Designing a nanobody against a bacterial STAS/SEC14 domain protein

A tryptophan stands out in the binding site of this target, a bacterial STAS/SEC14 domain-containing protein. It belongs to a helix rich in acidic residues, and a second helical stretch adds leucine, isoleucine and histidine to the site. The binder is a 117-residue nanobody. All structures and binding effects described here come from computer modelling, not from experiment.

Target sequence: MLEHGSFSMEINAQTLIIRCYGAWNIQTVIRMCQEYKEHVNSISDSPWACLVDFTQWELSTPEMWEHIDELNEWGNANNQKFEAVVCSLSIQKHLMEISHDVLTNVDARFFDNLTQAYEWLDEVGVYQQ

Starting nanobody: EVQLVESGGGLVQTGGSLRLSCTASGSISNFRGMGWYRQVPGTQYELVAGITSRGNLAYEDSVKGRFTISRDNAKNTLYLQMNSLKPEDTGMYYCAGVRRGETKWSWGQGTQVTVSS

The predicted pose of the binder on its target:
Amino acid sequence: MLEHGSFSMEINAQTLIIRCYGAWNIQTVIRMCQEYKEHVNSISDSPWACLVDFTQWELSTPEMWEHIDELNEWGNANNQKFEAVVCSLSIQKHLMEISHDVLTNVDARFFDNLTQAYEWLDEVGVYQQ
Amino acid sequence: EVQLVESGGGLVQTGGSLRLSCTASGSISNFRGMGWYRQVPGTQYELVAGITSRGNLAYEDSVKGRFTISRDNAKNTLYLQMNSLKPEDTGMYYCAGVRRGETKWSWGQGTQVTVSS
Repeated sequence: MLEHGSFSMEINAQTLIIRCYGAWNIQTVIRMCQEYKEHVNSISDSPWACLVDFTQWELSTPEMWEHIDELNEWGNANNQKFEAVVCSLSIQKHLMEISHDVLTNVDARFFDNLTQAYEWLDEVGVYQQ
Repeated sequence: EVQLVESGGGLVQTGGSLRLSCTASGSISNFRGMGWYRQVPGTQYELVAGITSRGNLAYEDSVKGRFTISRDNAKNTLYLQMNSLKPEDTGMYYCAGVRRGETKWSWGQGTQVTVSS
């Protein structure tokens, strides 16, 4: 089954930045989870953060959220300490709030825009502007 | 595993109302999130309305002001009150939820809502 939607990832200091685009099917979700862990492997020996950029993301199949919850449990167990999320839709924020309940060791916050998210991650020492 | 069973669907005229119920086989107080999804055959599922364990509510833009999600923990039941129904609301409606300490979502079998013009 072909992927629908896309993403990009990069590391800045101790922050994984994931930019999400369009509507995802489950194939895109599975590849994202694999690449997420691969990128984080280079920084996970120390406290690290994720910045989730949903500003250009639509929605995904509901099956996505089982995979995301498992990924978040992995991050929680593997030195993740911060997560910043920027949403364009209230339904996106709602689903992320449900998923964030599994992040017991992570300071997870929502921001109105990317500038505010970058500022917070710089303030907590995991992002270099 | 908690079972979810939807009821209350049916055929209704434009402008009419329906109340959907979703009864759980166990306590819903342990759910960290619950919601109602809908699907027209051949389309993606969409979250229509959701409620978190903290009581935060969210609605898809096209149903705001017309639909109300609520729950009754004593009856282990989630509700969707649907008012001012439109033909575009036609679809199969599913109750779904996920419990604390789990990542696997529970889904009901669905209940059909058909809104005639």

Residues are numbered sequentially along each chain, without an antibody numbering scheme. The target's tryptophan is W65, and the nanobody begins with W105 of CDR3 resting against it. Nanobody R32 and R100 form salt bridges with target D69 and D101, while framework residues cover target P62, I91 and L95. Each variant is made from, and compared with, the best design so far, called the template.

1. What does G33A do in CDR1? It brings a large predicted loss. The nanobody's glycine only grazes target I98, yet with alanine the model finds no reliable binding arrangement. Glycine has no side chain and can adopt backbone angles that other residues resist, so even a methyl group may crowd this spot or distort the loop. The template is unchanged.

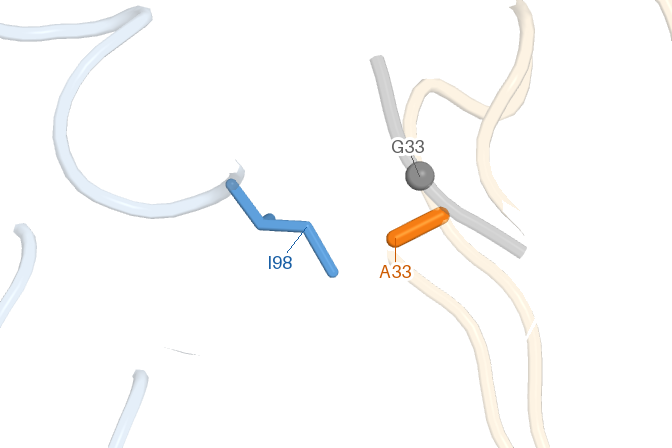
G33A beside target I98, with the old side chain in gray, the new one in orange and target residues in blue. Each close-up shows one of several predicted models, with close polar atoms joined by dashes; the discussion ignores those that don't recur across predictions.

2. How does Y59F fare in CDR2? The variant scores about level with the template. Tyrosine and phenylalanine both make only slight contact with target S90 and I91, which suggests that the hydroxyl group contributes little here. Y59 stays.

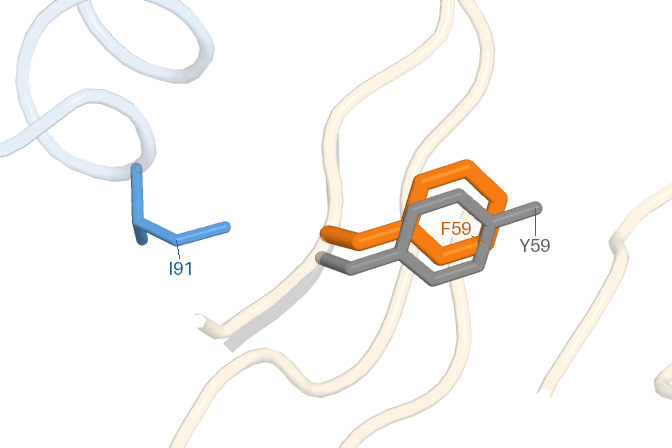
Y59F shown with target I91.

3. What happens with G33S in CDR1? The predicted effect is strongly negative. As with alanine, the light touch on target I98 gives way to a complex that cannot be modelled with confidence. Serine is small and can form hydrogen bonds, but its polarity apparently cannot make up for the space or flexibility lost with glycine. The template keeps G33.

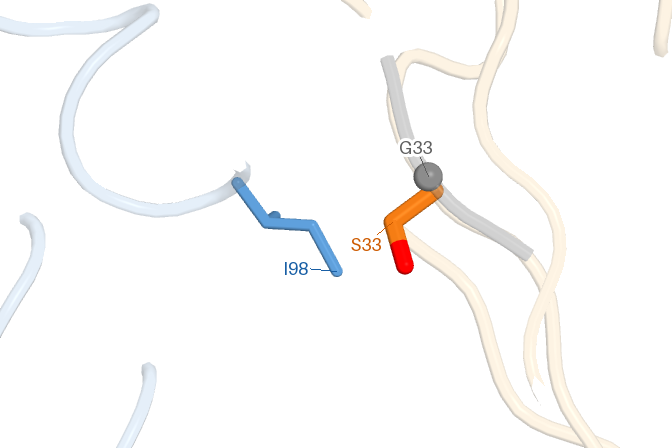
G33S shown with target I98.

4. What comes of G50D+I51A in CDR2? The modelled interface deteriorates. Both original residues merely brush target H94. The new aspartate packs against that histidine and hydrogen-bonds to it, while the alanine has no steady contact with the target. Elsewhere, nanobody T52 meets target I98, and nanobody W105 trades its backbone hydrogen bond to target E66 for a bond to D69. Burying a charge or shrinking the isoleucine could cost more than the new contacts return, but the two effects cannot be separated. Neither mutation is kept.

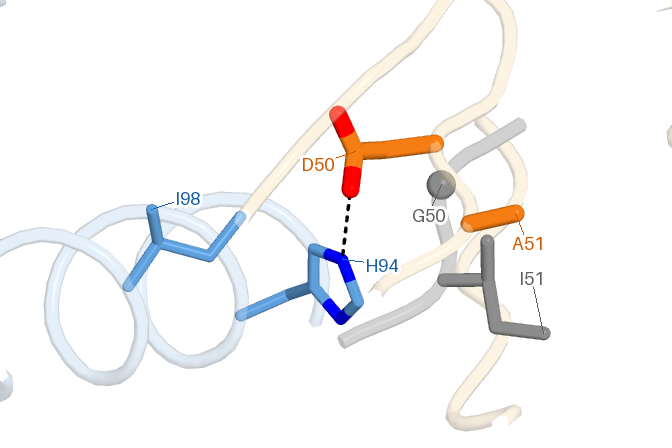
G50D+I51A shown with target H94 and I98.

5. How does the design respond to K104Y in CDR3? There is no appreciable predicted change. Lysine and tyrosine each just reach target E66. Although a lysine near a glutamate might look useful, its charge seems to matter little in this template. K104 remains.

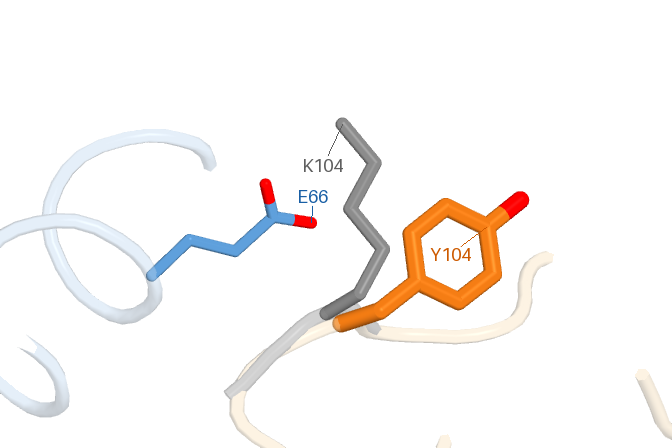
K104Y shown with target E66.

6. What follows from L57I+V98M, in CDR2 and CDR3? The pair gives a predicted gain. Neither leucine nor isoleucine at nanobody position 57 holds a steady contact. At position 98, valine brushes target I98, whereas the longer methionine brushes target E66 and D69.

More changes around them: nanobody R32 now packs against target I98, A58 meets target S90, and the backbone of Y59 hydrogen-bonds to S90. Nanobody T103 lets go of target D69 and E70. The benefit may come from a small resettling of the loops, and neither mutation can be credited alone. Both enter the template.

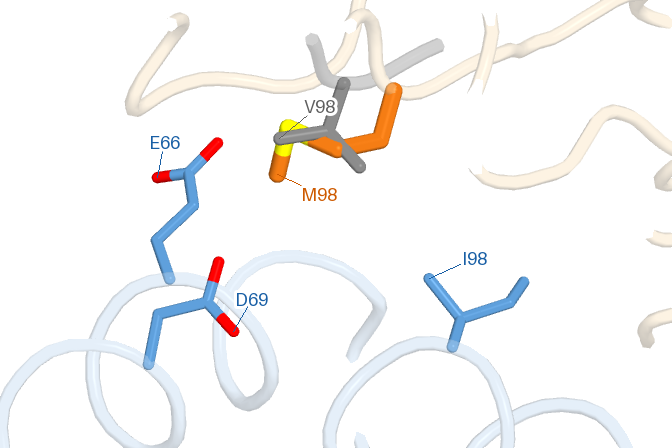
V98M shown with target E66, D69 and I98.

7. Where does G33M in CDR1 lead? The variant scores far below the template. Glycine's faint contact with target I98 is again replaced by an uncertain complex. Small nonpolar, small polar and long flexible side chains now share this outcome, so the position probably needs either empty space or glycine's backbone freedom. G33 is retained.

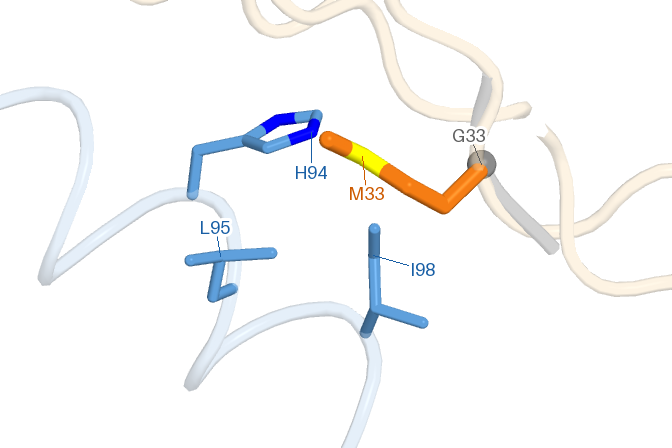
G33M laid onto the earlier design's pose, with target H94, L95 and I98.

8. What is the effect of A58K in CDR2? The predicted loss is large. Alanine lies against target S90 and H94, and with lysine no dependable pose emerges. A methyl group can fit where two surfaces come close, whereas a long, charged chain probably lacks room there. The template keeps A58.

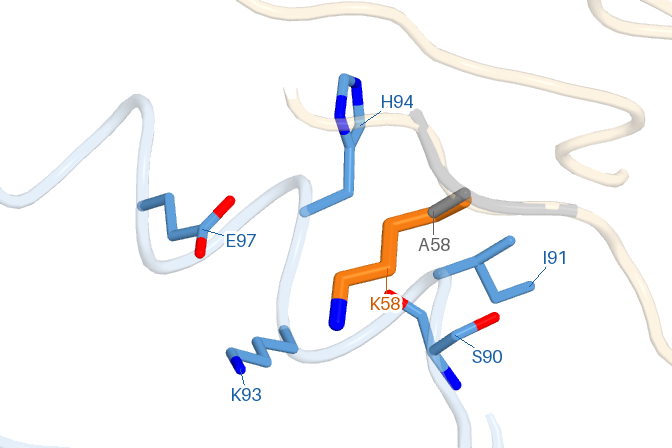
A58K laid onto the earlier design's pose, with target S90, I91, K93, H94 and E97.

9. What does E102I do in CDR3? The modelled interface improves greatly. The nanobody's glutamate has no steady contact, and the isoleucine only skims target D69, so direct contact hardly explains the result. Nearby, nanobody M98 settles against target W65 and I98, and T103 regains target D69, although W105 leaves target I98. One plausible reading is that removing a negative charge relieves repulsion from this acidic surface and lets CDR3 sit better. E102I is carried forward.

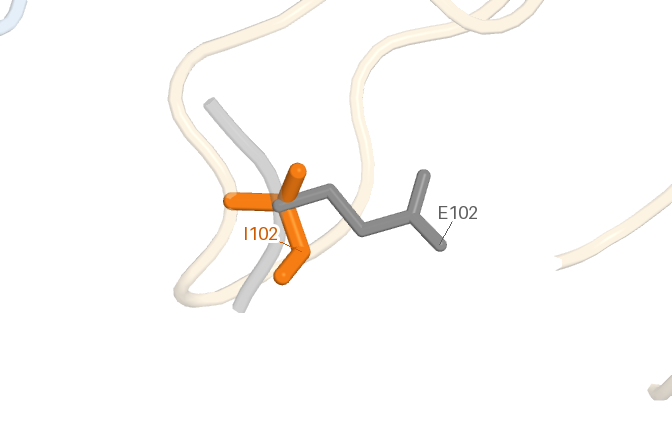
E102I, with no target residue close enough to be drawn.

10. How does T103F fare in CDR3? Its predicted effect is positive. Threonine packs only against target D69, while phenylalanine spreads across target D69, E70, E73 and V102. The ring can cover both the valine and the nonpolar stems of the acidic side chains, which probably accounts for part of the gain. In CDR2, nanobody T52 and N56 also come to lie against target E97, with T52 forming a hydrogen bond. The template now includes F103.

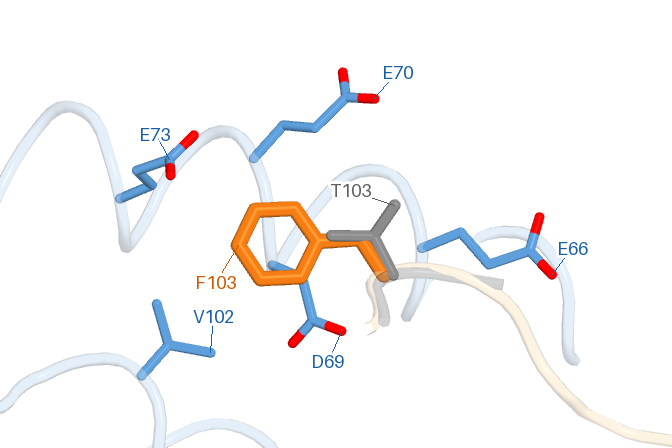
T103F shown with target E66, D69, E70, E73 and V102.

11. What happens with N56S+F103T, in CDR2 and CDR3? This variant scores below the template. Asparagine packs against target E97 and hydrogen-bonds to it, but the shorter serine only grazes H94 and E97. Returning to threonine at nanobody position 103 gives up target E70, E73 and V102, leaving D69. Nanobody T52 also loses its hold on target E97, and R32 no longer packs against target I98. The result agrees with the earlier preference for phenylalanine, but it does not reveal the serine's share. Both mutations are dropped.

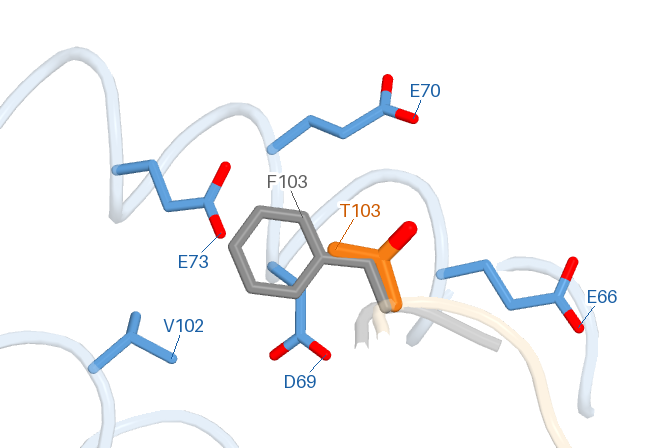
F103T shown with target E66, D69, E70, E73 and V102.

12. What comes of W105Y in CDR3? The outcome is a predicted loss. Tyrosine preserves the packing against target P62, W65 and E66, along with the backbone hydrogen bond to E66. It lacks tryptophan's contact with target L95 and its hydrogen bond to the P62 backbone. Nanobody T52 also parts from target E97, and M98 from target I98. The larger indole, with its NH donor, appears to suit this spot in a way that a single ring cannot match. W105 stays.

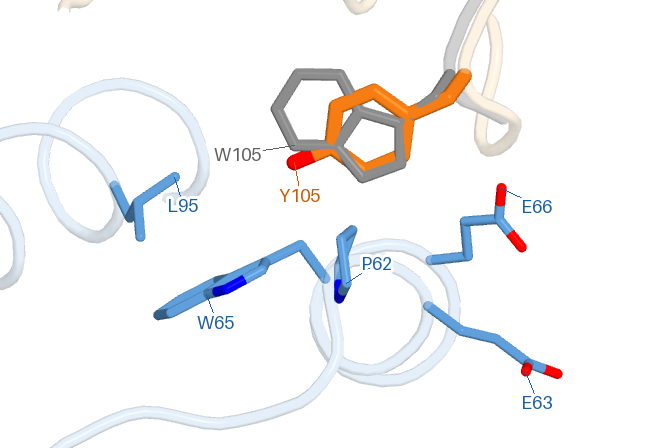
W105Y shown with target P62, E63, W65, E66 and L95.

13. How does the design respond to M98P+K104I in CDR3? The modelled interface deteriorates sharply. Methionine spans target W65, E66 and I98, whereas proline keeps only I98. Lysine packs against target E66 in this template, and isoleucine scarcely reaches it. The hydrogen bonds from nanobody T52 to target E97 and from W105 to the target P62 backbone disappear, as does the contact of F103 with target V102. Proline may both leave a gap and constrain the loop. The earlier tolerance of K104Y makes it the likelier cause, though neither mutation is tested alone. The template is unchanged.

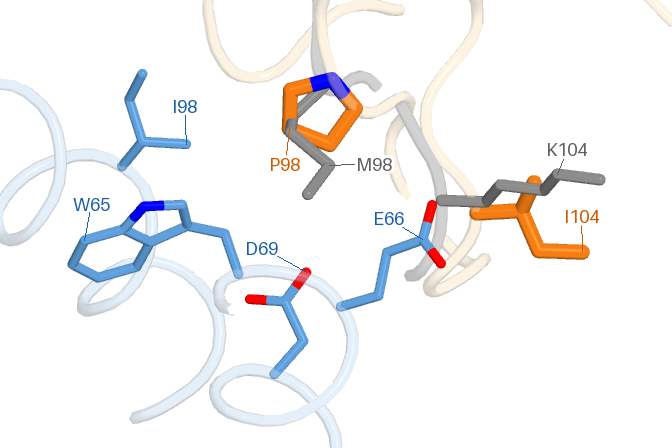
M98P+K104I shown with target W65, E66, D69 and I98.

14. What is the effect of R32Y in CDR1? The predicted effect is strongly negative. Arginine forms a salt bridge with target D69, hydrogen-bonds to the backbone of target I98, and packs against I98 and D101. With tyrosine, the model cannot place the nanobody confidently. A neutral, rigid ring is unlikely to replace a flexible cation that links both sides of the site. R32 is retained.

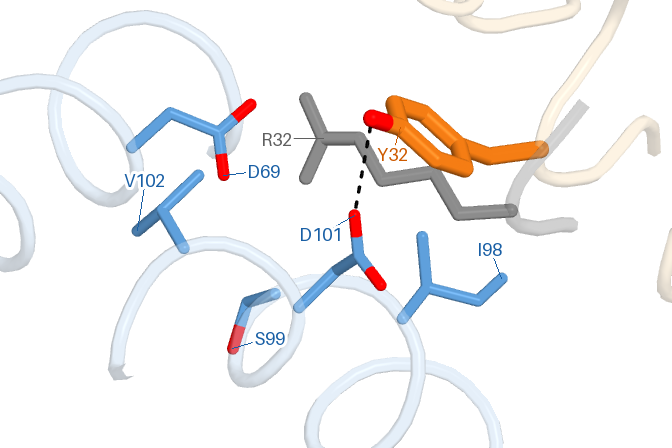
R32Y shown with target D69, I98, S99, D101 and V102.

15. What does I51K do in CDR2? The predicted effect is essentially neutral. Isoleucine and lysine both just brush target H94, so this side chain probably has little direct role at the interface. The template keeps I51.

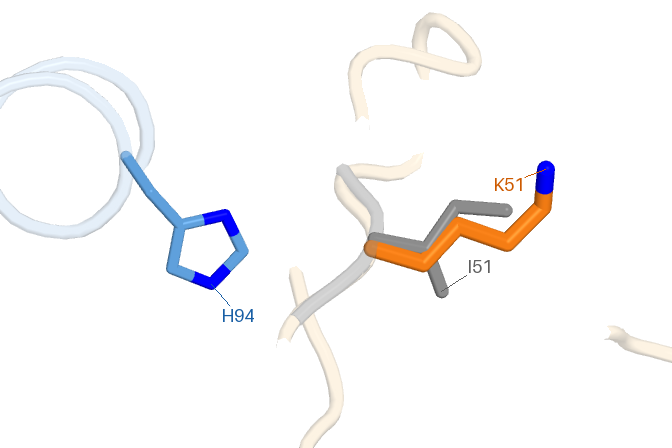
I51K shown with target H94.

The best design is the one reached in variant 10, which carries L57I+V98M+E102I+T103F. It scores far above the starting nanobody, and its interface is predicted with confidence.

Final nanobody: EVQLVESGGGLVQTGGSLRLSCTASGSISNFRGMGWYRQVPGTQYELVAGITSRGNIAYEDSVKGRFTISRDNAKNTLYLQMNSLKPEDTGMYYCAGMRRGIFKWSWGQGTQVTVSS

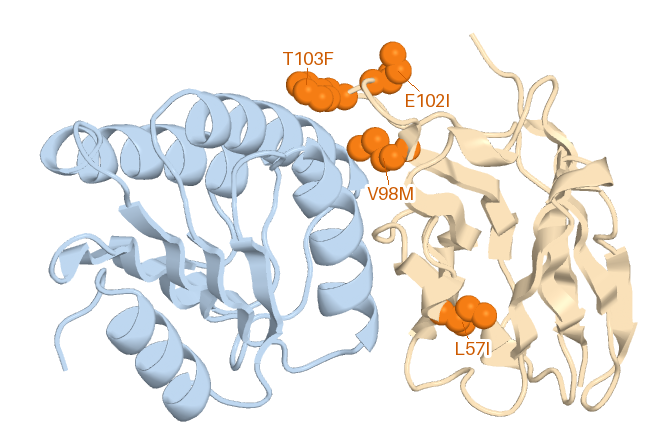
The whole final complex, with the target in pale blue, the nanobody in pale orange and side chains that differ from the start as orange spheres.

For this target, the predictions favor a binder that combines large nonpolar side chains in CDR3 with well-placed positive charge. They prefer tryptophan at nanobody position 105, against target P62, W65, E66 and L95, and phenylalanine at 103, across target D69, E70, E73 and V102. Methionine at 98 fits against target W65, E66 and I98, although it is only ever changed alongside another residue. At 102, isoleucine is much preferred to glutamate, and arginine at 32 supplies the salt bridge to target D69.

Other modelled contacts are not tested individually. Nanobody R100 pairs with target D101, polar T52 and N56 bond to target E97, and framework Y37, Y45, L47 and W107 together cover target P62, I91 and L95.

The predictions also favor leaving glycine at nanobody position 33 and a small residue at 58, while the substitutions tried singly at 51, 59 and 104 make little difference. They argue against adding a side chain at 33, placing lysine at 58, replacing R32 or W105 with tyrosine, or leaving a negative charge at 102 near the acidic helix. The pairs G50D+I51A, N56S+F103T and M98P+K104I are likewise disfavored.